A proline in a surface loop, flanked by a histidine and a glutamine, sits at the centre of a site on glutathione-specific gamma-glutamylcyclotransferase from Rhodospirillales. This enzyme is the target, and the binder is a nanobody. All structures and outcomes described here come from computation, and none has been measured.

Target sequence: MSTGAENANASITGELIWPDEGGVAWVFGYGSLMWEPGFPYLERRRALLIGYHRSLCILSIRNRGTVERPGLALGLDRGGACRGFAFRIHPDDVEAARVYLWEREMSHGVYVPKSLPVRFPDATRTRALVFVARLGHPQYVRDDEHERAAELVAQGVGICGTALDYLRNVVGHLDEFGIADCPLHRVLIRAEAIAVRNRGDTA

Starting nanobody: QVQLQESGGGLVEAGGSLRLSCLGSGLIDDLFNIGWFRQAPGKEREFVASILLVLDYTNYADSVKGRFTISRDNAKNTVYLQMSSLKPEDTAVYYCAGVDPDLTEVWGQGTQVTVSS

The two are predicted to dock like this:
Amino acid sequence: MSTGAENANASITGELIWPDEGGVAWVFGYGSLMWEPGFPYLERRRALLIGYHRSLCILSIRNRGTVERPGLALGLDRGGACRGFAFRIHPDDVEAARVYLWEREMSHGVYVPKSLPVRFPDATRTRALVFVARLGHPQYVRDDEHERAAELVAQGVGICGTALDYLRNVVGHLDEFGIADCPLHRVLIRAEAIAVRNRGDTA
Amino acid sequence: QVQLQESGGGLVEAGGSLRLSCLGSGLIDDLFNIGWFRQAPGKEREFVASILLVLDYTNYADSVKGRFTISRDNAKNTVYLQMSSLKPEDTAVYYCAGVDPDLTEVWGQGTQVTVSS
Repeated sequence: MSTGAENANASITGELIWPDEGGVAWVFGYGSLMWEPGFPYLERRRALLIGYHRSLCILSIRNRGTVERPGLALGLDRGGACRGFAFRIHPDDVEAARVYLWEREMSHGVYVPKSLPVRFPDATRTRALVFVARLGHPQYVRDDEHERAAELVAQGVGICGTALDYLRNVVGHLDEFGIADCPLHRVLIRAEAIAVRNRGDTA
Repeated sequence: QVQLQESGGGLVEAGGSLRLSCLGSGLIDDLFNIGWFRQAPGKEREFVASILLVLDYTNYADSVKGRFTISRDNAKNTVYLQMSSLKPEDTAVYYCAGVDPDLTEVWGQGTQVTVSS
């Protein structure tokens, strides 16, 4: 018997065509795509995505946590705006980039691809491929209390390493790019303090 | 292997209350996060509430905060959604769902909630 998950996944994953026919291929990155895109590109530009904000809104139970000690990972949650980078991809590279991005971003079912407008600093706009959090996924959580987020970040250890190192890396790159994200900084500060206390307790 | 089944849906007047239940066929503790989602005809499924079972952390959509409460009863292997101050906009099929340790989504079949004006 089919479940509701089958219907939701089929509707979301089966309908996006990117790039639009005749359109230019842009990809918007808000996290690791900003420093490790993994595909060739013609240019990288600062861009503003309106309608979604960077958030620790994905429970991590494999890469940066386990079922017993979950961590957190980044997603784009609905509301607000997000400063990041848009990458323009040469037409000859679009098919390879599409295959790569779907494998990278869609393999765990926690994100949804969308074609969304982004704004450049010169006020021009384009539509870009953006992977946003799948709000209908059981791993989705609202990141509305930084202390809870910090506890999860401080505890999470998975097959890719710790959630704390993950957040350190994210915040470090955002700082290098001059992108302010005060909520993530507050979570990192709190998670670091929790980690120091935990080491002292076991010493 | 854990299967989820919702119950408790029905017809209720605006301003009324209803409690939905999500019963597991195996221990729900094998699912790390259990949530309630809803879908009105022709609309996308949307998040309503969730509970992170290992820590009892709860989350709510803005549209239901203060009106809905998620809770669990380990003795009955059940997660509840207590809905109060119901509005016609809450009319939908409500699903409970979780993720097992293999990252496989587990969904119930859904229960209809209809709020008359």

Residues are numbered sequentially along each chain, without an antibody numbering scheme. The proline is the target's Pro138, and in the starting model the binder's Phe37, Val99 and Trp107 gather around it. The binder's three CDR loops also reach a nonpolar target patch of Leu59, Ile61, Val67 and Pro70, while CDR2 meets a target helix bearing Arg148 and Glu151. Every mutation is made in the binder, on the best design so far.

Problem: What happens when Leu55 goes to Thr and Tyr57 to Phe, both in CDR2?

Solution: The design scores far below the start. Leu55 only grazes the target's Leu152, while Tyr57 lies against target Arg148 and hydrogen-bonds to Glu151. Phe lacks the hydroxyl for that bond, a plausible cost, but the variant has no reliable modelled pose and the two mutations cannot be separated. Neither is kept.

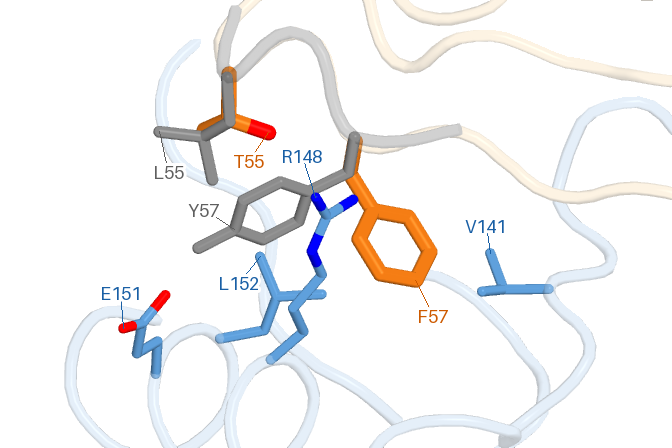
Tyr57 to Phe and Leu55 to Thr near target Arg148, Glu151 and Leu152, with old side chains gray, new ones orange and target residues blue. In every panel, a dashed line is a polar contact in that particular model; the text goes by what most predictions agree on, which may be fewer bonds.

Problem: How does the design fare with Phe32 to Val in CDR1 and Leu103 to Glu in CDR3?

Solution: It comes out ahead in the prediction and becomes the best design so far. Val32 keeps the ring's contacts with target Ile61 and Val67 but gives up Leu59 and Gln139. Glu103 still lies against target Ile61 and Arg62, leaves His108, and adds a hydrogen bond to Gln139. That bond may be the benefit, although neither mutation is tested alone.

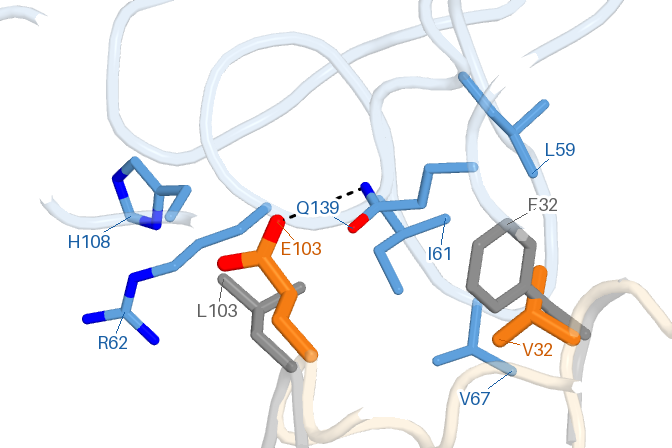
Leu103 to Glu and Phe32 to Val among target Ile61, Arg62, Val67 and Gln139.

Problem: What about Val32 to Leu, together with Asn59 to Asp in CDR2?

Solution: This pair falls far behind in the prediction and is dropped. Leu32 keeps target Ile61 and trades Val67 for Leu59 and Pro70. Asp59 holds the backbone of target Arg142 just as Asn does. In the framework, however, Phe47 leaves target Tyr140 and Lys65 loses its salt bridge to target Asp144, suggesting that one or both mutations shift how the binder sits.

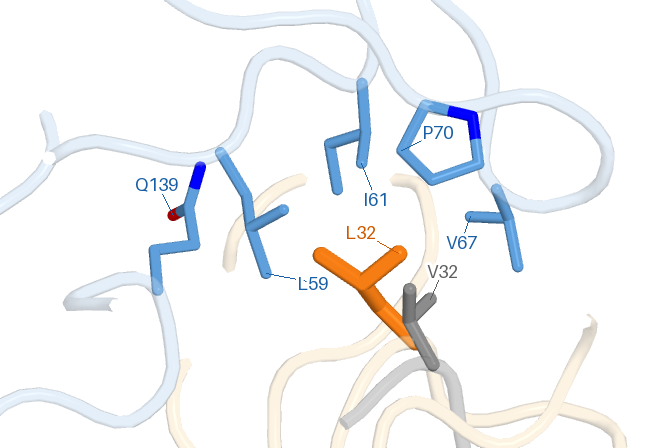
Val32 to Leu beside target Leu59, Ile61, Val67 and Pro70.

Problem: What does Val99 to Leu do in CDR3?

Solution: It scores above the best design so far and is carried forward with Val32 and Glu103. In the preceding best design, Val99 touches target Gln139, whereas Leu reaches both Gln139 and Pro138. The longer nonpolar side chain probably fills the space against the proline ring more fully.

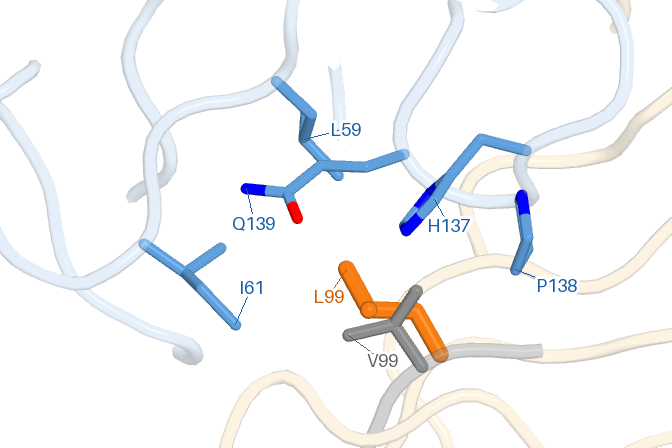
Val99 to Leu beside target His137, Pro138 and Gln139.

Problem: How do Tyr57 to Arg and Leu99 to Ile fare together?

Solution: They come out behind in the prediction, so Tyr and Leu stay. Arg57 replaces the hydrogen bond to target Glu151 with a salt bridge and bonds to the backbone of Arg148, but it also brings a positive charge close to that arginine. Ile99 retains target Pro138 and loses Gln139. Either repulsion or reduced packing could be responsible.

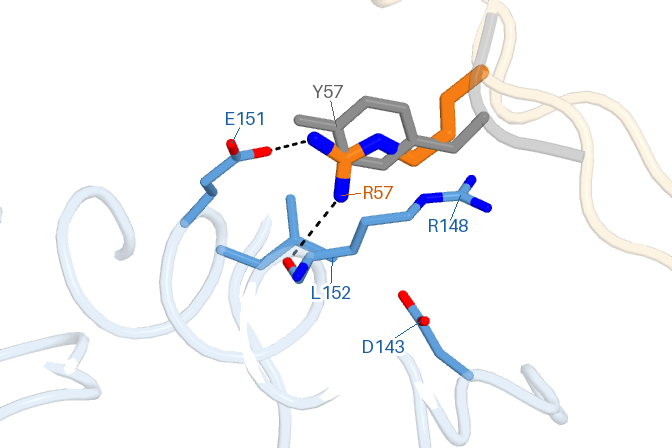
Tyr57 to Arg beside target Arg148 and Glu151.

Problem: What follows from Val54 to Lys in CDR2 with Glu103 to Gln?

Solution: The design scores far below the best so far and is set aside. Lys54 gives up Val's contact with target Pro70 for a salt bridge to Glu68, and the binder's Leu52 also leaves Pro70. Gln103 stays against target Ile61 without the hydrogen bond to Gln139. The new charge pair apparently cannot offset these losses.

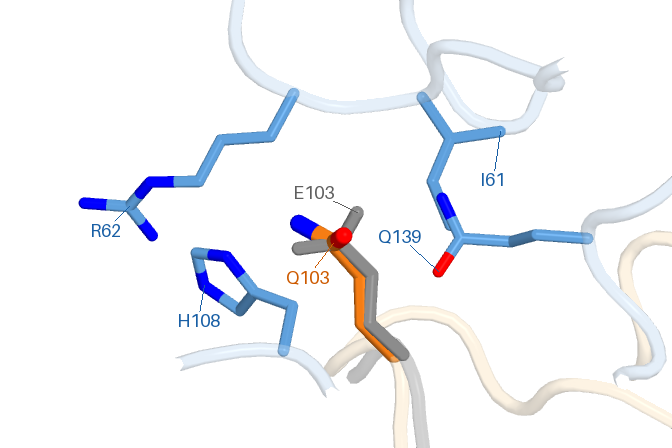
Glu103 to Gln near target Ile61, Arg62 and Gln139.

Problem: What is the effect of Asn33 to Ser in CDR1 with Leu99 to Ile?

Solution: The prediction puts it far behind, and neither mutation is kept. Asn33 hydrogen-bonds to the backbone of target Pro138, while the shorter Ser only brushes Pro138 and Leu59. Ile99 here keeps target Gln139 but loses Pro138, and the binder's Trp107 leaves target Gly136. Together the mutations seem to loosen the fit around the proline loop.

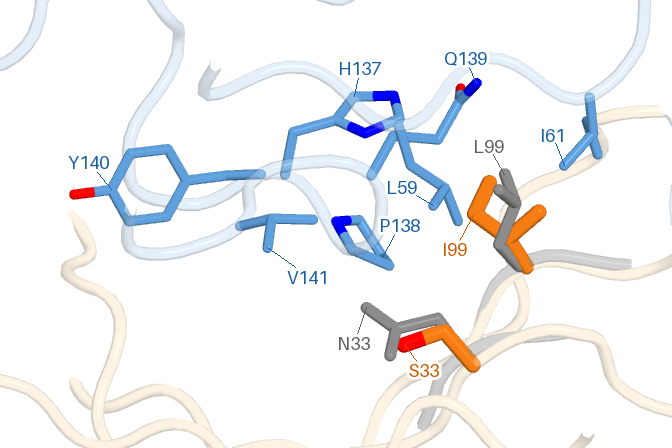
Leu99 to Ile and Asn33 to Ser around target Leu59, Pro138 and Gln139.

Problem: How does Tyr57 to Ile do on its own?

Solution: It scores far below the best design so far. Ile still rests on target Arg148 but cannot hydrogen-bond to Glu151, and the binder's Leu99 slips off target Pro138. Nonpolar contact alone appears insufficient beside this charged helix, and Tyr stays.

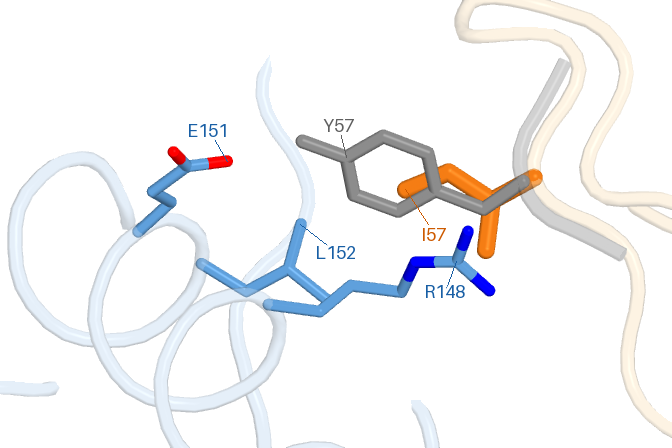
Tyr57 to Ile beside target Arg148, Glu151 and Leu152.

Problem: What happens with Leu99 to Glu?

Solution: The variant comes out far behind in the prediction and is discarded. It cannot be placed on the target with confidence, so its contacts are unknown. Leu packs against target Pro138 and Gln139, and a carboxylate there would probably shed water without finding a compensating charge.

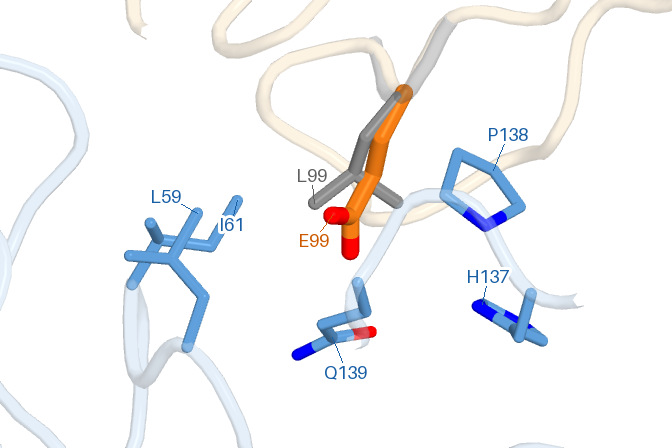
Leu99 to Glu, laid onto the earlier design's pose, near target Pro138 and Gln139.

Problem: And what does Asn33 to Glu do?

Solution: It too scores far below the best design so far, and Asn remains. No dependable pose emerges. The amide of Asn can donate a hydrogen bond to the backbone of target Pro138, whereas the longer, charged Glu cannot, which may explain the result.

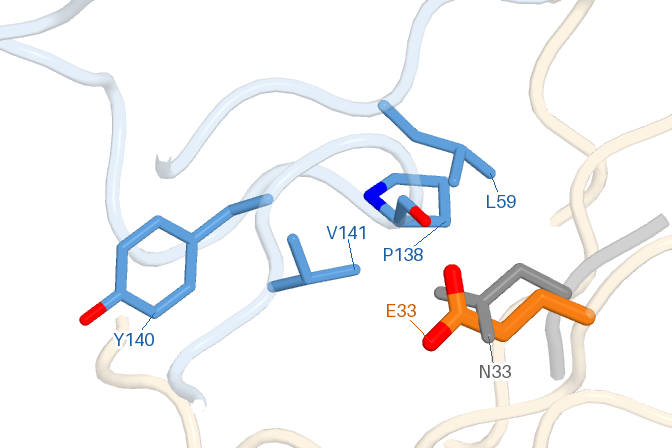
Asn33 to Glu, laid onto the earlier design's pose, near target Leu59, Pro138 and Tyr140.

Problem: What comes of Tyr57 to Arg paired with Leu99 to Val?

Solution: The pair lands behind in the prediction and is not kept. Arg57 again forms a salt bridge with target Glu151 while sitting close to the like charge of Arg148. Val99 touches target Pro138 and Gln139, as Leu does, so its contacts show no clear loss. It does undo an earlier gain, however, so Arg cannot be singled out.

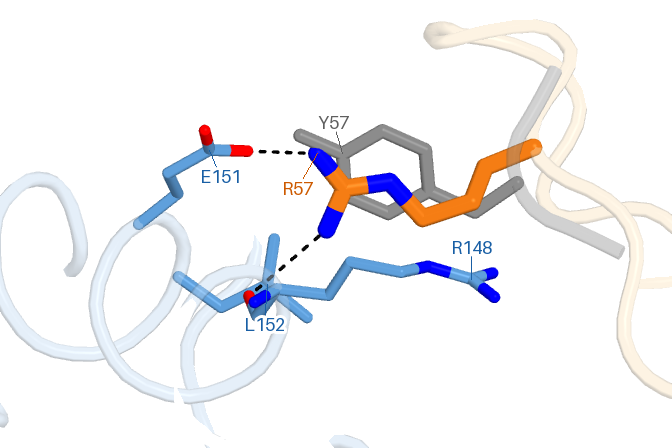
Tyr57 to Arg against target Arg148, Glu151 and Leu152.

Problem: How does the design respond to Pro101 to Gly in CDR3?

Solution: It scores about level with the best design so far, which stays in place. Pro101 rests against target Val67, while Gly only skims Val67 and Ile61. The binder's Arg45 gains a hydrogen bond to the backbone of target Gly136. Either the proline's contact matters little or the new bond makes up for it.

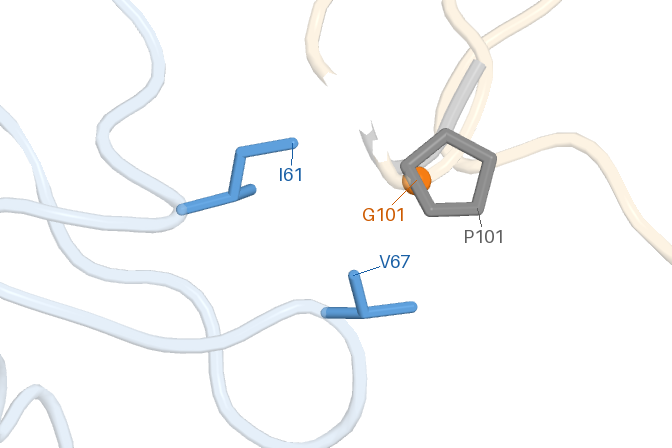
Pro101 to Gly beside target Ile61 and Val67.

Problem: What about Thr58 to Tyr in CDR2 and Glu105 to Asn in CDR3?

Solution: This design scores below the best so far and is dropped. Position 58 keeps its backbone hydrogen bond to target Arg148, and Asn105, like Glu, bonds to target His137 and lies against His137 and Pro138. These contacts do not explain the result. The cost may be indirect, since the binder's Leu52 leaves target Pro70 and its Glu103 loses the bond to target Gln139.

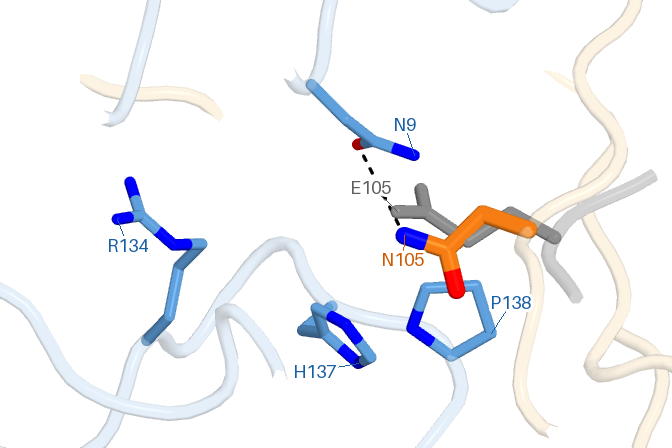
Glu105 to Asn near target Arg134, His137 and Pro138.

Problem: What is the result of Tyr57 to Met with Glu105 to Tyr?

Solution: The prediction places it far behind, and both mutations are discarded. Met lacks the hydroxyl that meets target Glu151, and a bulky Tyr may not fit where Glu105 bonds to target His137. Without a trustworthy pose, both explanations remain conjecture.

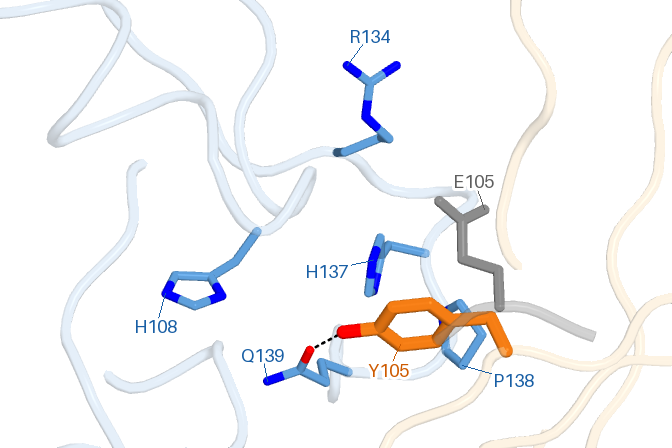
Glu105 to Tyr near target Arg134, His137 and Pro138.

Problem: How does Glu103 to Asp fare?

Solution: It scores far below the best design so far, so Glu is retained. The variant's placement is uncertain. Glu lies along target Ile61 and hydrogen-bonds to Gln139, and Asp offers the same charge on a chain one carbon shorter. Reach therefore seems to matter here.

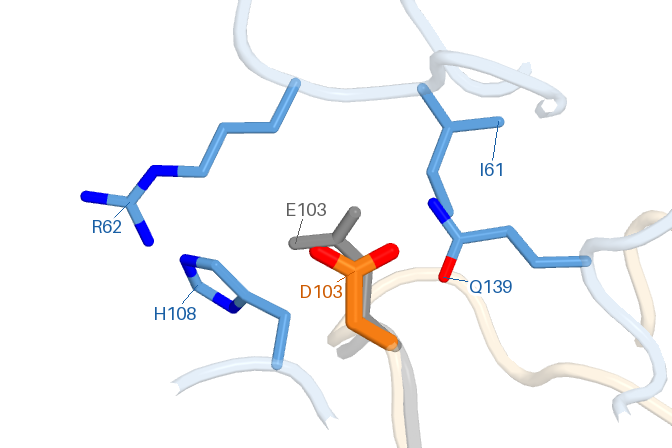
Glu103 to Asp near target Ile61, Arg62 and Gln139.

Problem: What happens when Asn33 to Val is combined with Gly98 to Leu in CDR3?

Solution: The design trails far behind in the prediction and is set aside. It yields no convincing pose. The side chain of Val cannot make Asn's bond to the backbone of target Pro138, and Leu may crowd a spot where Gly98 only just meets that proline. Either could be the cause.

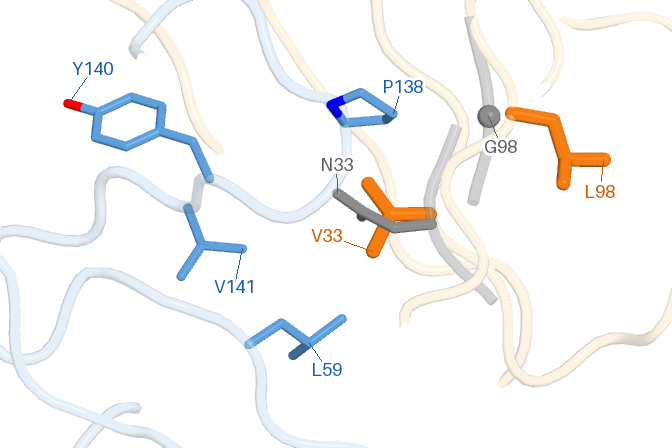
Asn33 to Val and Gly98 to Leu, laid onto the earlier design's pose, near target Leu59, Pro138 and Tyr140.

Problem: What does Val54 to Lys do by itself?

Solution: It scores far below the best design so far and is not kept. Lys leaves target Pro70 to lie against Glu68, this time without a salt bridge, and the binder's Leu52 again loses Pro70. Both designs with Lys54 thus give up this nonpolar packing, a likely reason for their large drops. The separate effect of Glu103 to Gln remains unknown.

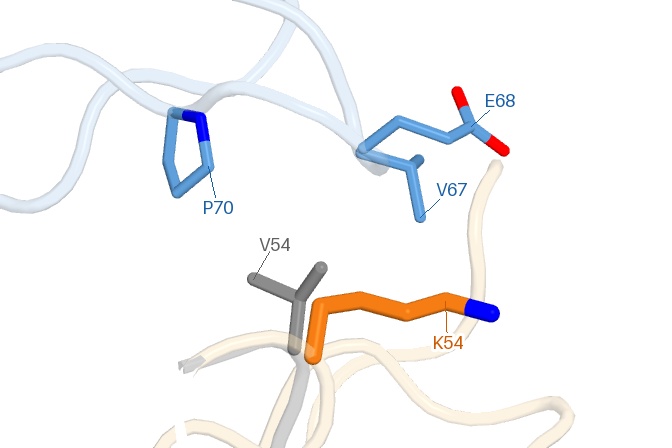
Val54 to Lys beside target Val67, Glu68 and Pro70.

The best design overall carries Phe32 to Val, Val99 to Leu and Leu103 to Glu. It comes out far ahead of the start in the prediction, and its interface is modelled with confidence.

Final nanobody: QVQLQESGGGLVEAGGSLRLSCLGSGLIDDLVNIGWFRQAPGKEREFVASILLVLDYTNYADSVKGRFTISRDNAKNTVYLQMSSLKPEDTAVYYCAGLDPDETEVWGQGTQVTVSS

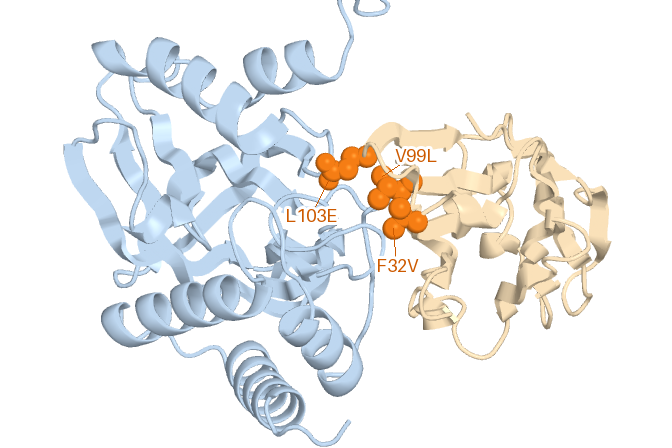
The whole final complex, with the target pale blue, the binder pale orange and side chains that differ from the start as orange spheres.

The predictions favor a binder that closely surrounds the target's Pro138 and Gln139. Leu at binder position 99 packs against both, Asn33 bonds to the proline's backbone, and Glu103 has the length to reach Gln139. Glu103 is favored together with a compact Val32 against target Ile61 and Val67, and the two share the credit. The binder's Phe37, Glu105 and Trp107 complete the enclosure, while its Glu44, Asp62 and Lys65 form salt bridges with target Lys114, Arg142 and Asp144, respectively, though no framework position is tested by mutation.

In CDR2, the predictions favor nonpolar Leu52 and Val54 against target Pro70, and Tyr57, which both packs on target Arg148 and hydrogen-bonds to Glu151. They argue against Glu at binder position 33 or 99, Lys at 54, Asp at 103, and side chains at 57 that cannot make a polar link to the target helix.